# Nanobody substitutions against a Bacillales histidine phosphatase family protein

The site on this histidine phosphatase family protein from Bacillales mixes hydrophobic side chains, charges of both signs and polar loops. A nanobody had to cover the nonpolar surface while replacing the hydrogen bonds that polar groups otherwise make with water. All structures and binding outcomes were computed, and none was measured.

Target: MSENDLIVVSPTRRTLQTAFIWSNDIQCEKIISPMVSPRLFPQKTEGHTLPCDEIMGIEKIGNEFSTFILDQHSPTDLWTKGINTMPDQEFRILVERLLSCCKQRSKDKVYIVSHDGTITSYRQLISNLSFSREDFLIEGGWVNVQY

Starting nanobody: EVQLVESGGGLVQPGGSLRLSCAASGRTFDISSMAWFRQAPGQEREFVAGILINLGAPLYADSVRGRFTNSRDNSKNTLYLQMNSLRAEDTAVYYCAADTDSRGVNVYNPSFLSYWGQGTLVTVSS

Backbone model:
Amino acid sequence: MSENDLIVVSPTRRTLQTAFIWSNDIQCEKIISPMVSPRLFPQKTEGHTLPCDEIMGIEKIGNEFSTFILDQHSPTDLWTKGINTMPDQEFRILVERLLSCCKQRSKDKVYIVSHDGTITSYRQLISNLSFSREDFLIEGGWVNVQY
Amino acid sequence: EVQLVESGGGLVQPGGSLRLSCAASGRTFDISSMAWFRQAPGQEREFVAGILINLGAPLYADSVRGRFTNSRDNSKNTLYLQMNSLRAEDTAVYYCAADTDSRGVNVYNPSFLSYWGQGTLVTVSS
């Protein structure tokens, strides 16, 4: 991880703490975006978010993670509603938006610090392959994708 | 470019009120965030209040929450800071800051704010 890389992190305490630790000595750009917040996989129209996966309020994030930038291009309501049960077609539009914005930043690599369901959802969209819960990464795992 | 001019500072007794103004001019349609910082002698510049234009949320430091109100007049490109129940520890030079970065916003860390006003002195004293 170098200064010309980008971190995109989910606005939950767990993922923010992970991104902070991983980037501790790196002066890379760090963006907090609800577009990578928790998402059910396989997709359901209703579901429950675990307390540890609740989206932190913007004011609390800003005070505790002051070296991170809040994504201003995400729809405002995602900071409270998230993407957990967002319909697949709407979610595809958000993913394309996020990936396009990342390309415009001309960074070497983009690191998405997120959740199992969200990561798998992104992988499925980028690769155009069908995934299942068996494709979830192990805890602390990573995967490299081309987009 | 964006230019910022603060006004409204002065001398006030403890418990009193002041209203600061920050007039923005230049490329104001590009502004993505605005904030108030303050600096007492020998101290680091401290976040006071901010507003994220697209997210619409006013933000406050814990030390001023409930006493200060941050607001913006879109038609005049002016940011206001209404300061009530003033205390001696509120004595400082108050700075208006703004940024135009369309990618993301951070009003808490002064290194993310590109434009700064000259400051206006607020003195809270008997």

Numbering is sequential along each chain, not an antibody scheme. Substitutions were all in the nanobody, and each variant was built on and compared with the running best, initially the starting design.

1. Leu55Phe/Arg103Ala/Tyr108Leu/Phe112Tyr greatly reduced predicted binding. No reliable complex emerged. Binder Arg103 had formed a salt bridge with target Glu29, and Tyr108 had rested against target Gly62 and Asn63. Losing either interaction could have mattered, but the substitutions could not be separated.

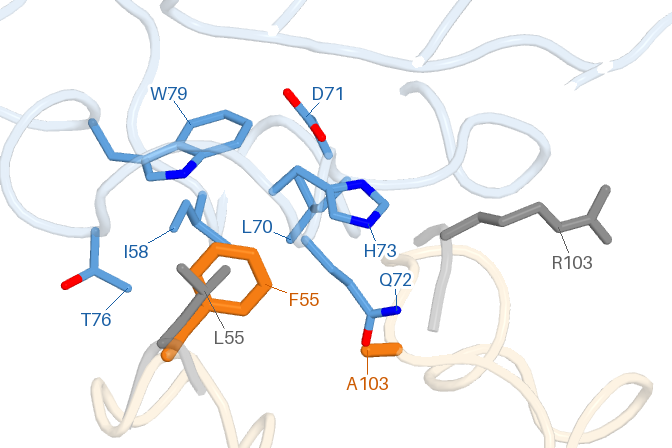
Leu55Phe and Arg103Ala near target Ile58, Gln72 and Trp79, with old side chains gray, new ones orange and target residues blue. Only one of the repeated predictions is pictured each time, with dashes for its possible hydrogen bonds; some don't hold up in repeat predictions, and the text doesn't count them.

2. Tyr108Met/Asn109Ser ranked higher and became the running best. In CDR3, Met108 kept the contacts with target Gly62 and Asn63 and added Glu59, while position 109 still only grazed target Ser66. Flexible methionine may have fitted the helix better, although it was not tested alone.

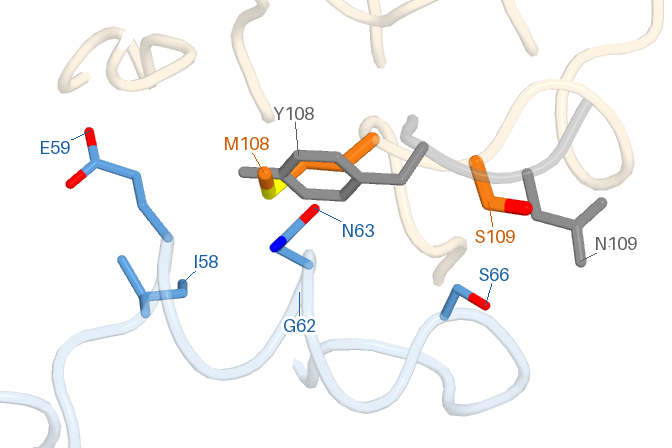
Tyr108Met and Asn109Ser with target Glu59, Gly62, Asn63 and Ser66.

3. Asn54Arg/Ala57Val underperformed badly in silico, leaving the binding mode uncertain. In CDR2, Asn54 had lain against target Gln72, and Ala57 had no persistent partner. Both replacements added bulk, but these contacts did not explain the loss.

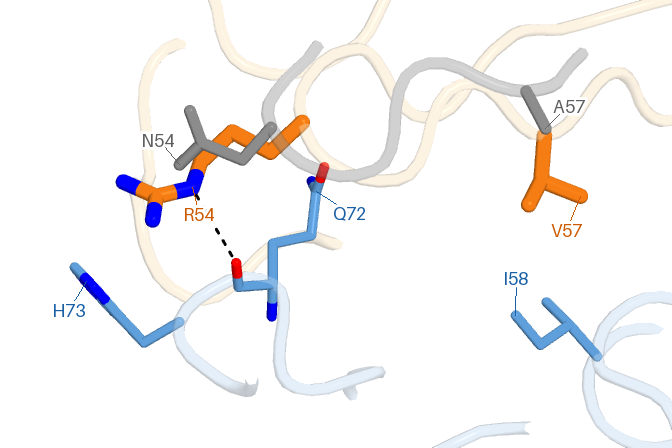
Asn54Arg and Ala57Val with target Ile58, Gln72 and His73.

4. Leu55Met/Ser102Asn/Ser109Tyr/Phe112Ile ranked far lower and could not be placed reliably. Binder Leu55 had contacted target Gln72 and Thr76, Ser102 had made a backbone hydrogen bond with target His73, and Phe112 had covered target Thr67 and Ile69. Disturbing both CDR2 and CDR3 may have removed too much support.

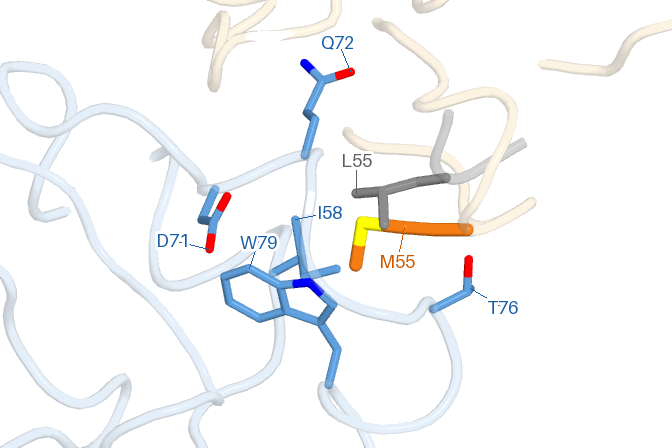
Leu55Met with target Ile58, Gln72, Thr76 and Trp79.

5. Leu52Glu/Leu59Glu/Ser102Thr/Asn106Val produced a large predicted loss, with no dependable complex. The binder leucines had touched target Leu70 and Gln72, and Ile58 and Glu59, respectively, a poor setting for new negative charges. Valine also lacked the amide through which Asn106 had bonded to the target backbone at Gly62, Phe65, Ser66 and Phe68.

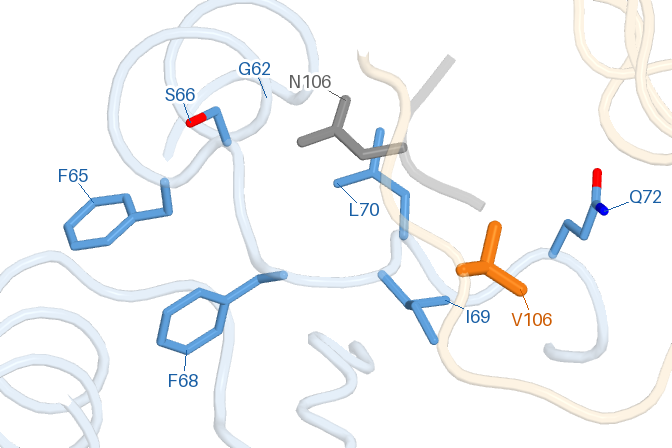
Asn106Val, laid onto the earlier design's pose, with target Gly62, Phe65, Ser66 and Phe68.

6. Arg103Tyr/Phe112Gln was expected to be a much weaker binder. Tyr103 lay against target His73, Cys101 and Arg105, removing a close pairing of positive charges, but Gln112 gave up most of the phenyl ring's contact with target Thr67 and Ile69. The nanobody shifted, gaining hydrogen bonds to target Gln72 while losing the Arg65 salt bridge to target Glu59 and the Val105 backbone pairing with target Leu70.

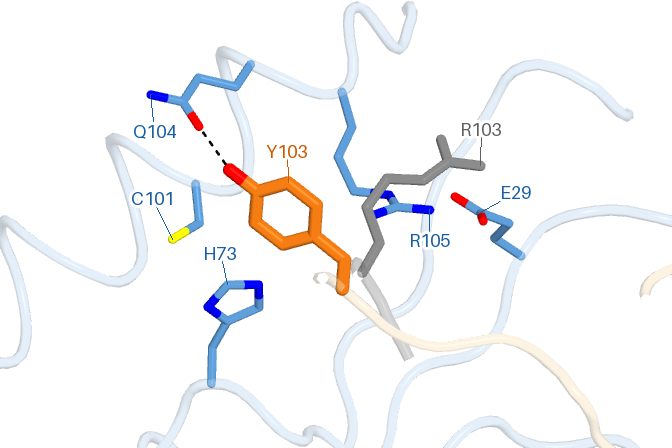
Arg103Tyr with target His73, Cys101 and Arg105.

7. Asp30Gly/Asn54Arg/Pro58Ile/Met108Arg improved predicted binding and was carried forward. Arg108 hydrogen-bonded to target Asn63 and lay along Ser66, whereas positions 30, 54 and 58 kept much the same contacts or lack of them. Binder Leu55 and Ala57 settled against target Ile58, although the Arg65 salt bridge disappeared. No single substitution could be credited, but Arg54, also present in variant 3, was evidently tolerated here.

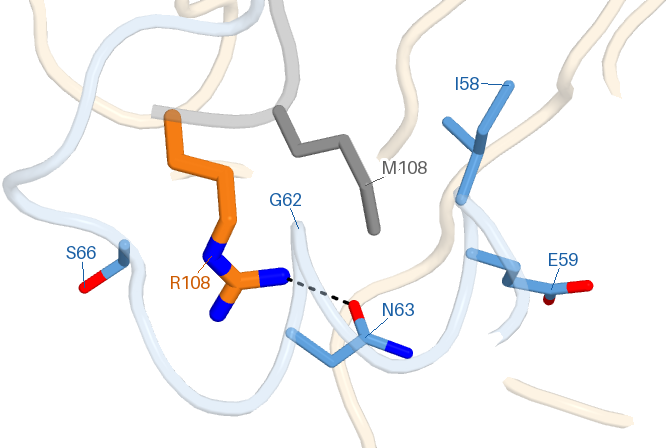
Met108Arg with target Gly62, Asn63 and Ser66.

8. Asp101Ser/Asn106Asp sharply reduced predicted binding, and no credible binding mode remained. Binder Asp101 had made a backbone hydrogen bond with target Gln72, and Asn106 had bonded to the target backbone at Ser66 and Phe68. Aspartate resembles asparagine in shape but cannot donate hydrogen bonds to carbonyls, a plausible contributor to the loss.

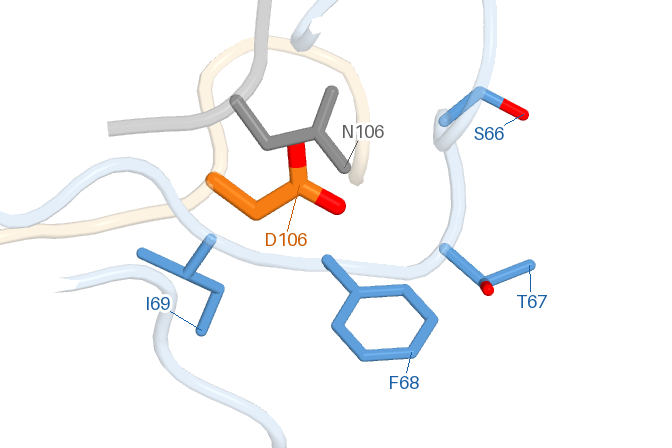
Asn106Asp with target Ser66, Thr67, Phe68 and Ile69.

9. Ile58Pro/Phe112Ala ranked far below the running best. Either residue at binder position 58 only brushed target Glu59, whereas Ala112 lost the contact with target Ile69. Binder Leu55 also left target Leu70 as CDR2 contacts rearranged. Losing the ring was a likely cost, although the restored proline may have contributed.

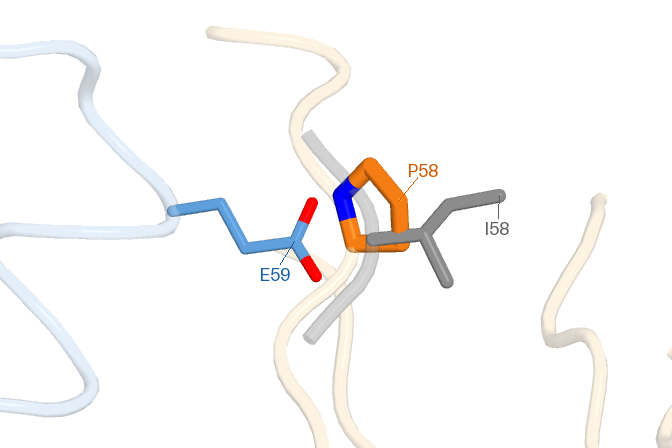
Ile58Pro beside target Glu59.

10. Arg108Ser alone caused a large predicted loss. Without the arginine's hydrogen bond to target Asn63 and its contact with Ser66, the complex was no longer modelled reliably. Since tyrosine and methionine had supported a complex earlier, serine probably lacked the necessary reach, beyond simply lacking charge.

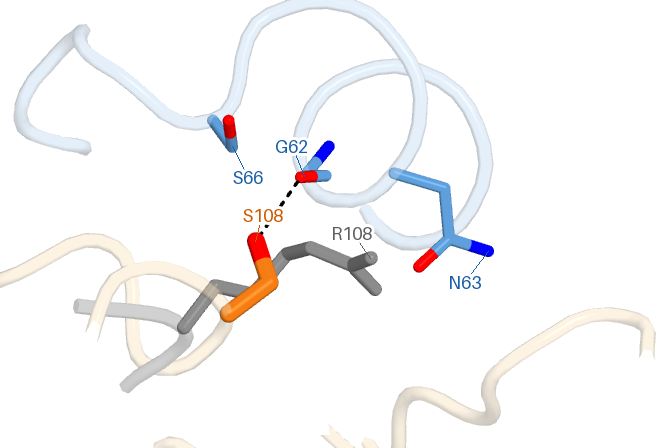
Arg108Ser with target Gly62, Asn63 and Ser66.

11. Gly104Phe outperformed the running best in silico and replaced it. Glycine had only skimmed the surface, whereas the ring nestled among target Ile31, Ile69, Asp71, Leu98, Cys101 and Arg105. Filling this largely hydrophobic pocket probably drove the gain. Neighbouring binder Arg103 also moved away from target Arg105 and formed a salt bridge with Asp71.

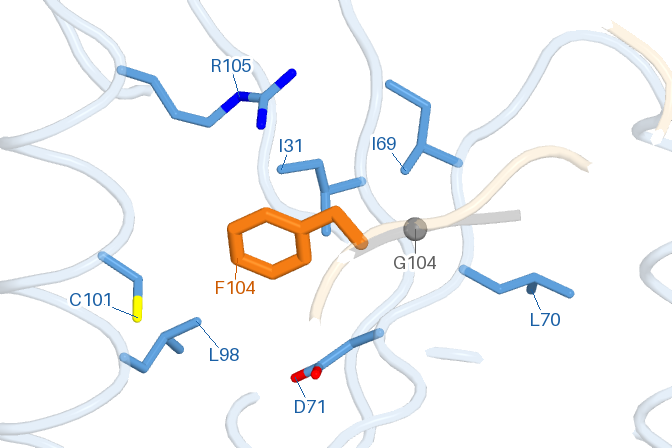
Gly104Phe with target Ile31, Ile69, Leu98, Cys101 and Arg105.

12. Ser32Thr/Arg103Tyr left predicted binding essentially unchanged and was not retained. In CDR1, Thr32 lost serine's hydrogen bond to target Gln72. Tyr103 gave up the salt bridge to target Asp71 but paired its backbone with those of Gln72 and His73. The salt bridge therefore appeared dispensable, and the tolerance of tyrosine cast suspicion on Phe112Gln in variant 6, albeit in a different background.

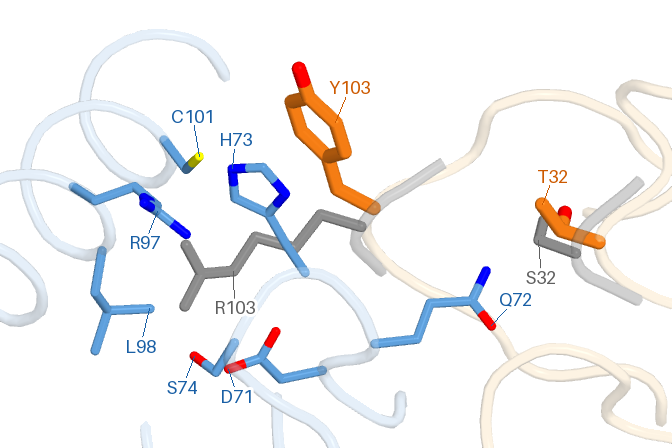
Arg103Tyr and Ser32Thr with target Asp71, Gln72, His73 and Cys101.

13. Leu52Lys/Gly56Tyr/Ala57Thr/Asp101Lys fell far down the ranking, without a trustworthy complex. Of the original residues, only Ala57 had sat firmly against the target, at Ile58. Crowding in CDR2 or the added positive charge may have been responsible, but the sparse contacts did not settle this.

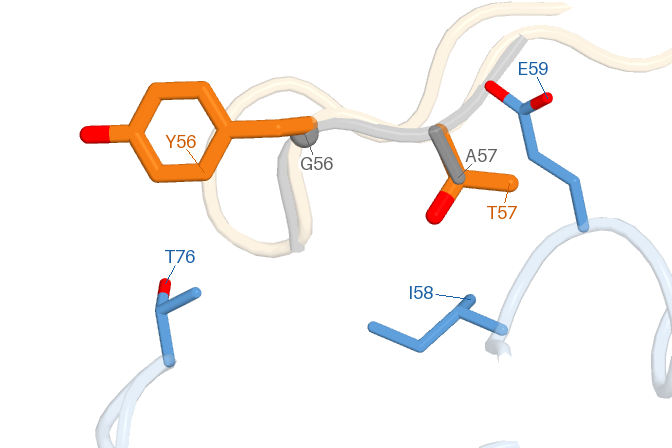
Gly56Tyr and Ala57Thr, laid onto the earlier design's pose, with target Ile58, Glu59 and Thr76.

14. Arg103Pro/Val105Ile gave a predicted gain and became the running best. Pro103 lost the salt bridge but maintained backbone pairing with target Gln72 and His73, while Ile105 preserved valine's backbone pairing with target Leu70 and contact with Gln72. Binder Arg54 gained a hydrogen bond to the target Gln72 backbone. Proline may have stiffened CDR3 in a suitable shape, though its effect was not isolated.

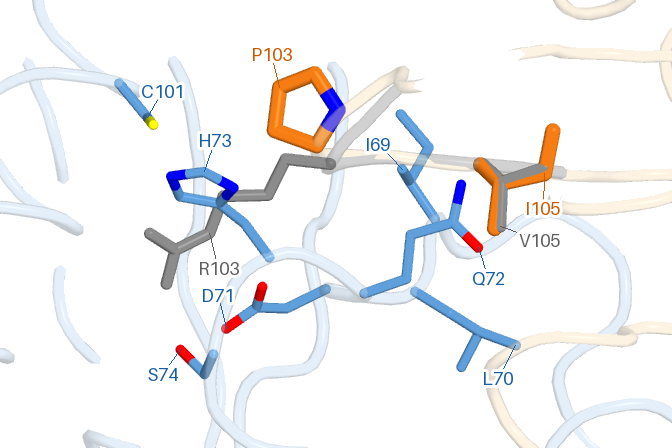
Arg103Pro and Val105Ile with target Leu70, Asp71, Gln72 and His73.

15. Ser32Arg ranked about level and was not kept. Serine's hydrogen bond to target Gln72 gave way to a bond with that residue's backbone and contact alongside it, apparently an even exchange.

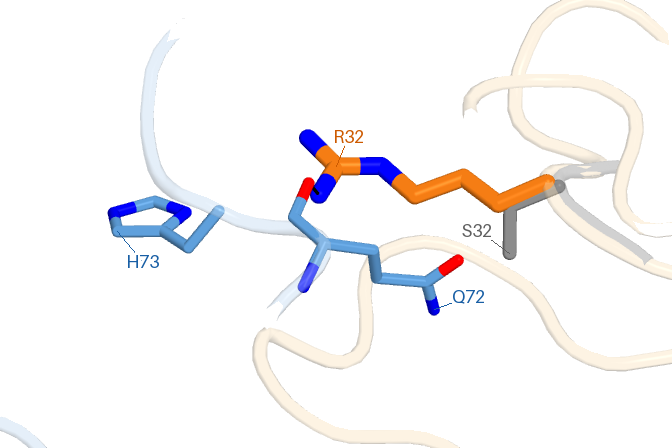
Ser32Arg with target Gln72 and His73.

16. Ala57Ile/Ile105Phe was expected to bind far more weakly. Phe105 still touched target Gln72 but lost the backbone pairing with Leu70, and Ile57 kept target Ile58 but lost Glu59. Hydrogen bonds from binder Ser32 and Ile58 also vanished, suggesting that the added bulk displaced the loops.

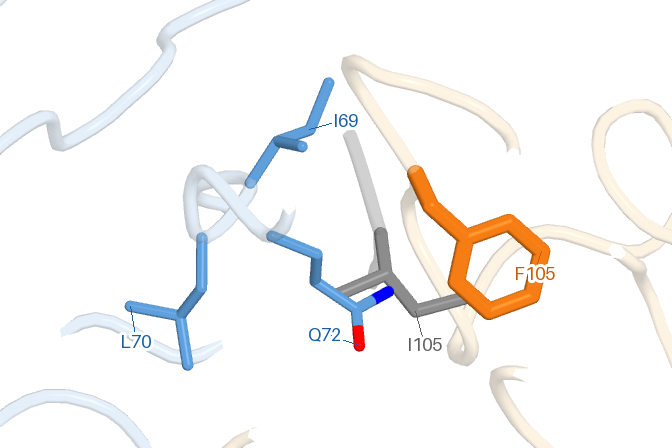
Ile105Phe with target Ile69, Leu70 and Gln72.

17. Ser32Thr/Ala57Asn/Ile105Gly/Arg108Asp greatly reduced predicted binding and yielded no convincing complex. Glycine removed the side chain that had rested on target Gln72, and asparagine put a polar group by target Ile58. Aspartate was short, like the serine of variant 10, and could not reproduce arginine's hydrogen bond to the target Gly62 backbone. Any of these could have contributed.

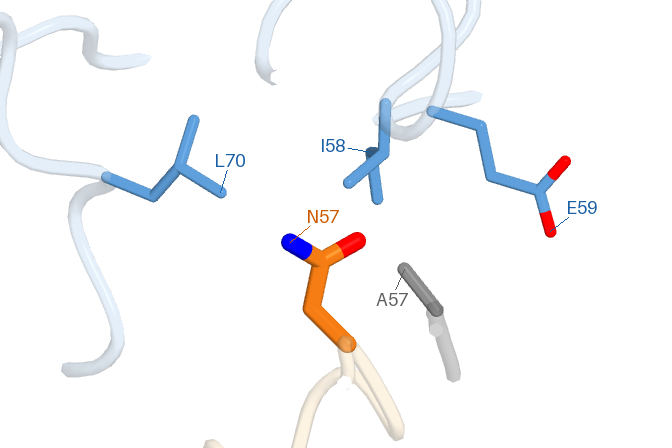
Ala57Asn with target Ile58, Glu59 and Leu70.

18. Leu52Pro/Arg108Lys underperformed in silico. Lys108 retained the bond to the target Gly62 backbone and the Ser66 contact but lost the bond to Asn63, perhaps because an amine bridges fewer partners than a guanidinium group. Pro52, like leucine, made little contact but may have reshaped CDR2, where Ala57 and Ile58 lost their interactions with target Glu59.

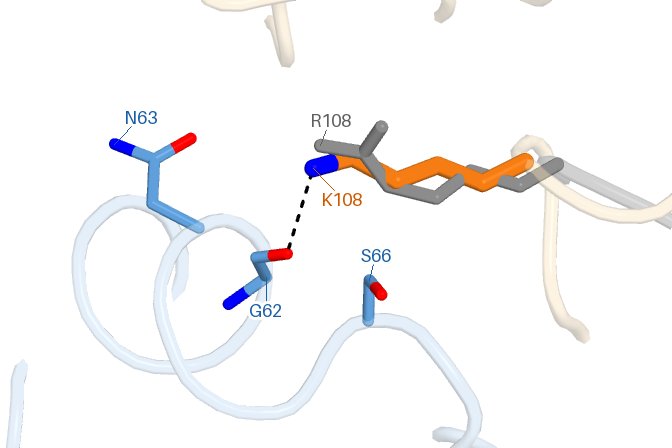
Arg108Lys with target Gly62, Asn63 and Ser66.

Variant 14 was the best overall, ranking far above the start with a confidently predicted interface. It carried Asp30Gly/Asn54Arg/Pro58Ile/Arg103Pro/Gly104Phe/Val105Ile/Tyr108Arg/Asn109Ser.

Final nanobody: EVQLVESGGGLVQPGGSLRLSCAASGRTFGISSMAWFRQAPGQEREFVAGILIRLGAILYADSVRGRFTNSRDNSKNTLYLQMNSLRAEDTAVYYCAADTDSPFINVRSPSFLSYWGQGTLVTVSS

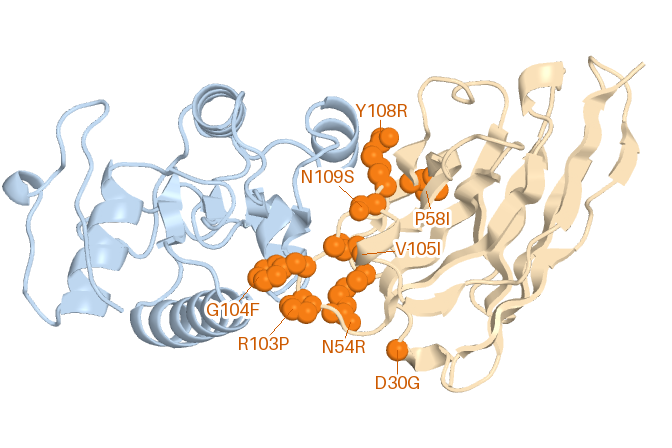
The final complex, with the target pale blue, the nanobody pale orange and side chains differing from the start as orange spheres.

The predictions favored a CDR3 that paired its backbone with target Leu70, Gln72 and His73 and filled the pocket by target Ile31, Ile69, Leu98 and Cys101 with Phe104. Single substitutions supported this ring and a long side chain at binder position 108, where arginine bonded to target Gly62 and Asn63.

Evidence from combined substitutions was less direct. It favored valine or isoleucine at binder position 105, the Asn106 amide against the target Ser66 and Phe68 backbone, and Phe112 over target Ile69. In CDR2, Leu55, a small Ala57 and Leu59 covered the surface around target Ile58, Glu59 and Leu70. Binder position 103 accepted varied side chains, with proline in the best design, and position 32 accepted serine or arginine beside target Gln72.

The predictions argued against short side chains at binder position 108 and, more tentatively, against extra bulk at 57 or 105, losing the donor at 106 or the ring at 112, and placing acidic residues near target Glu59.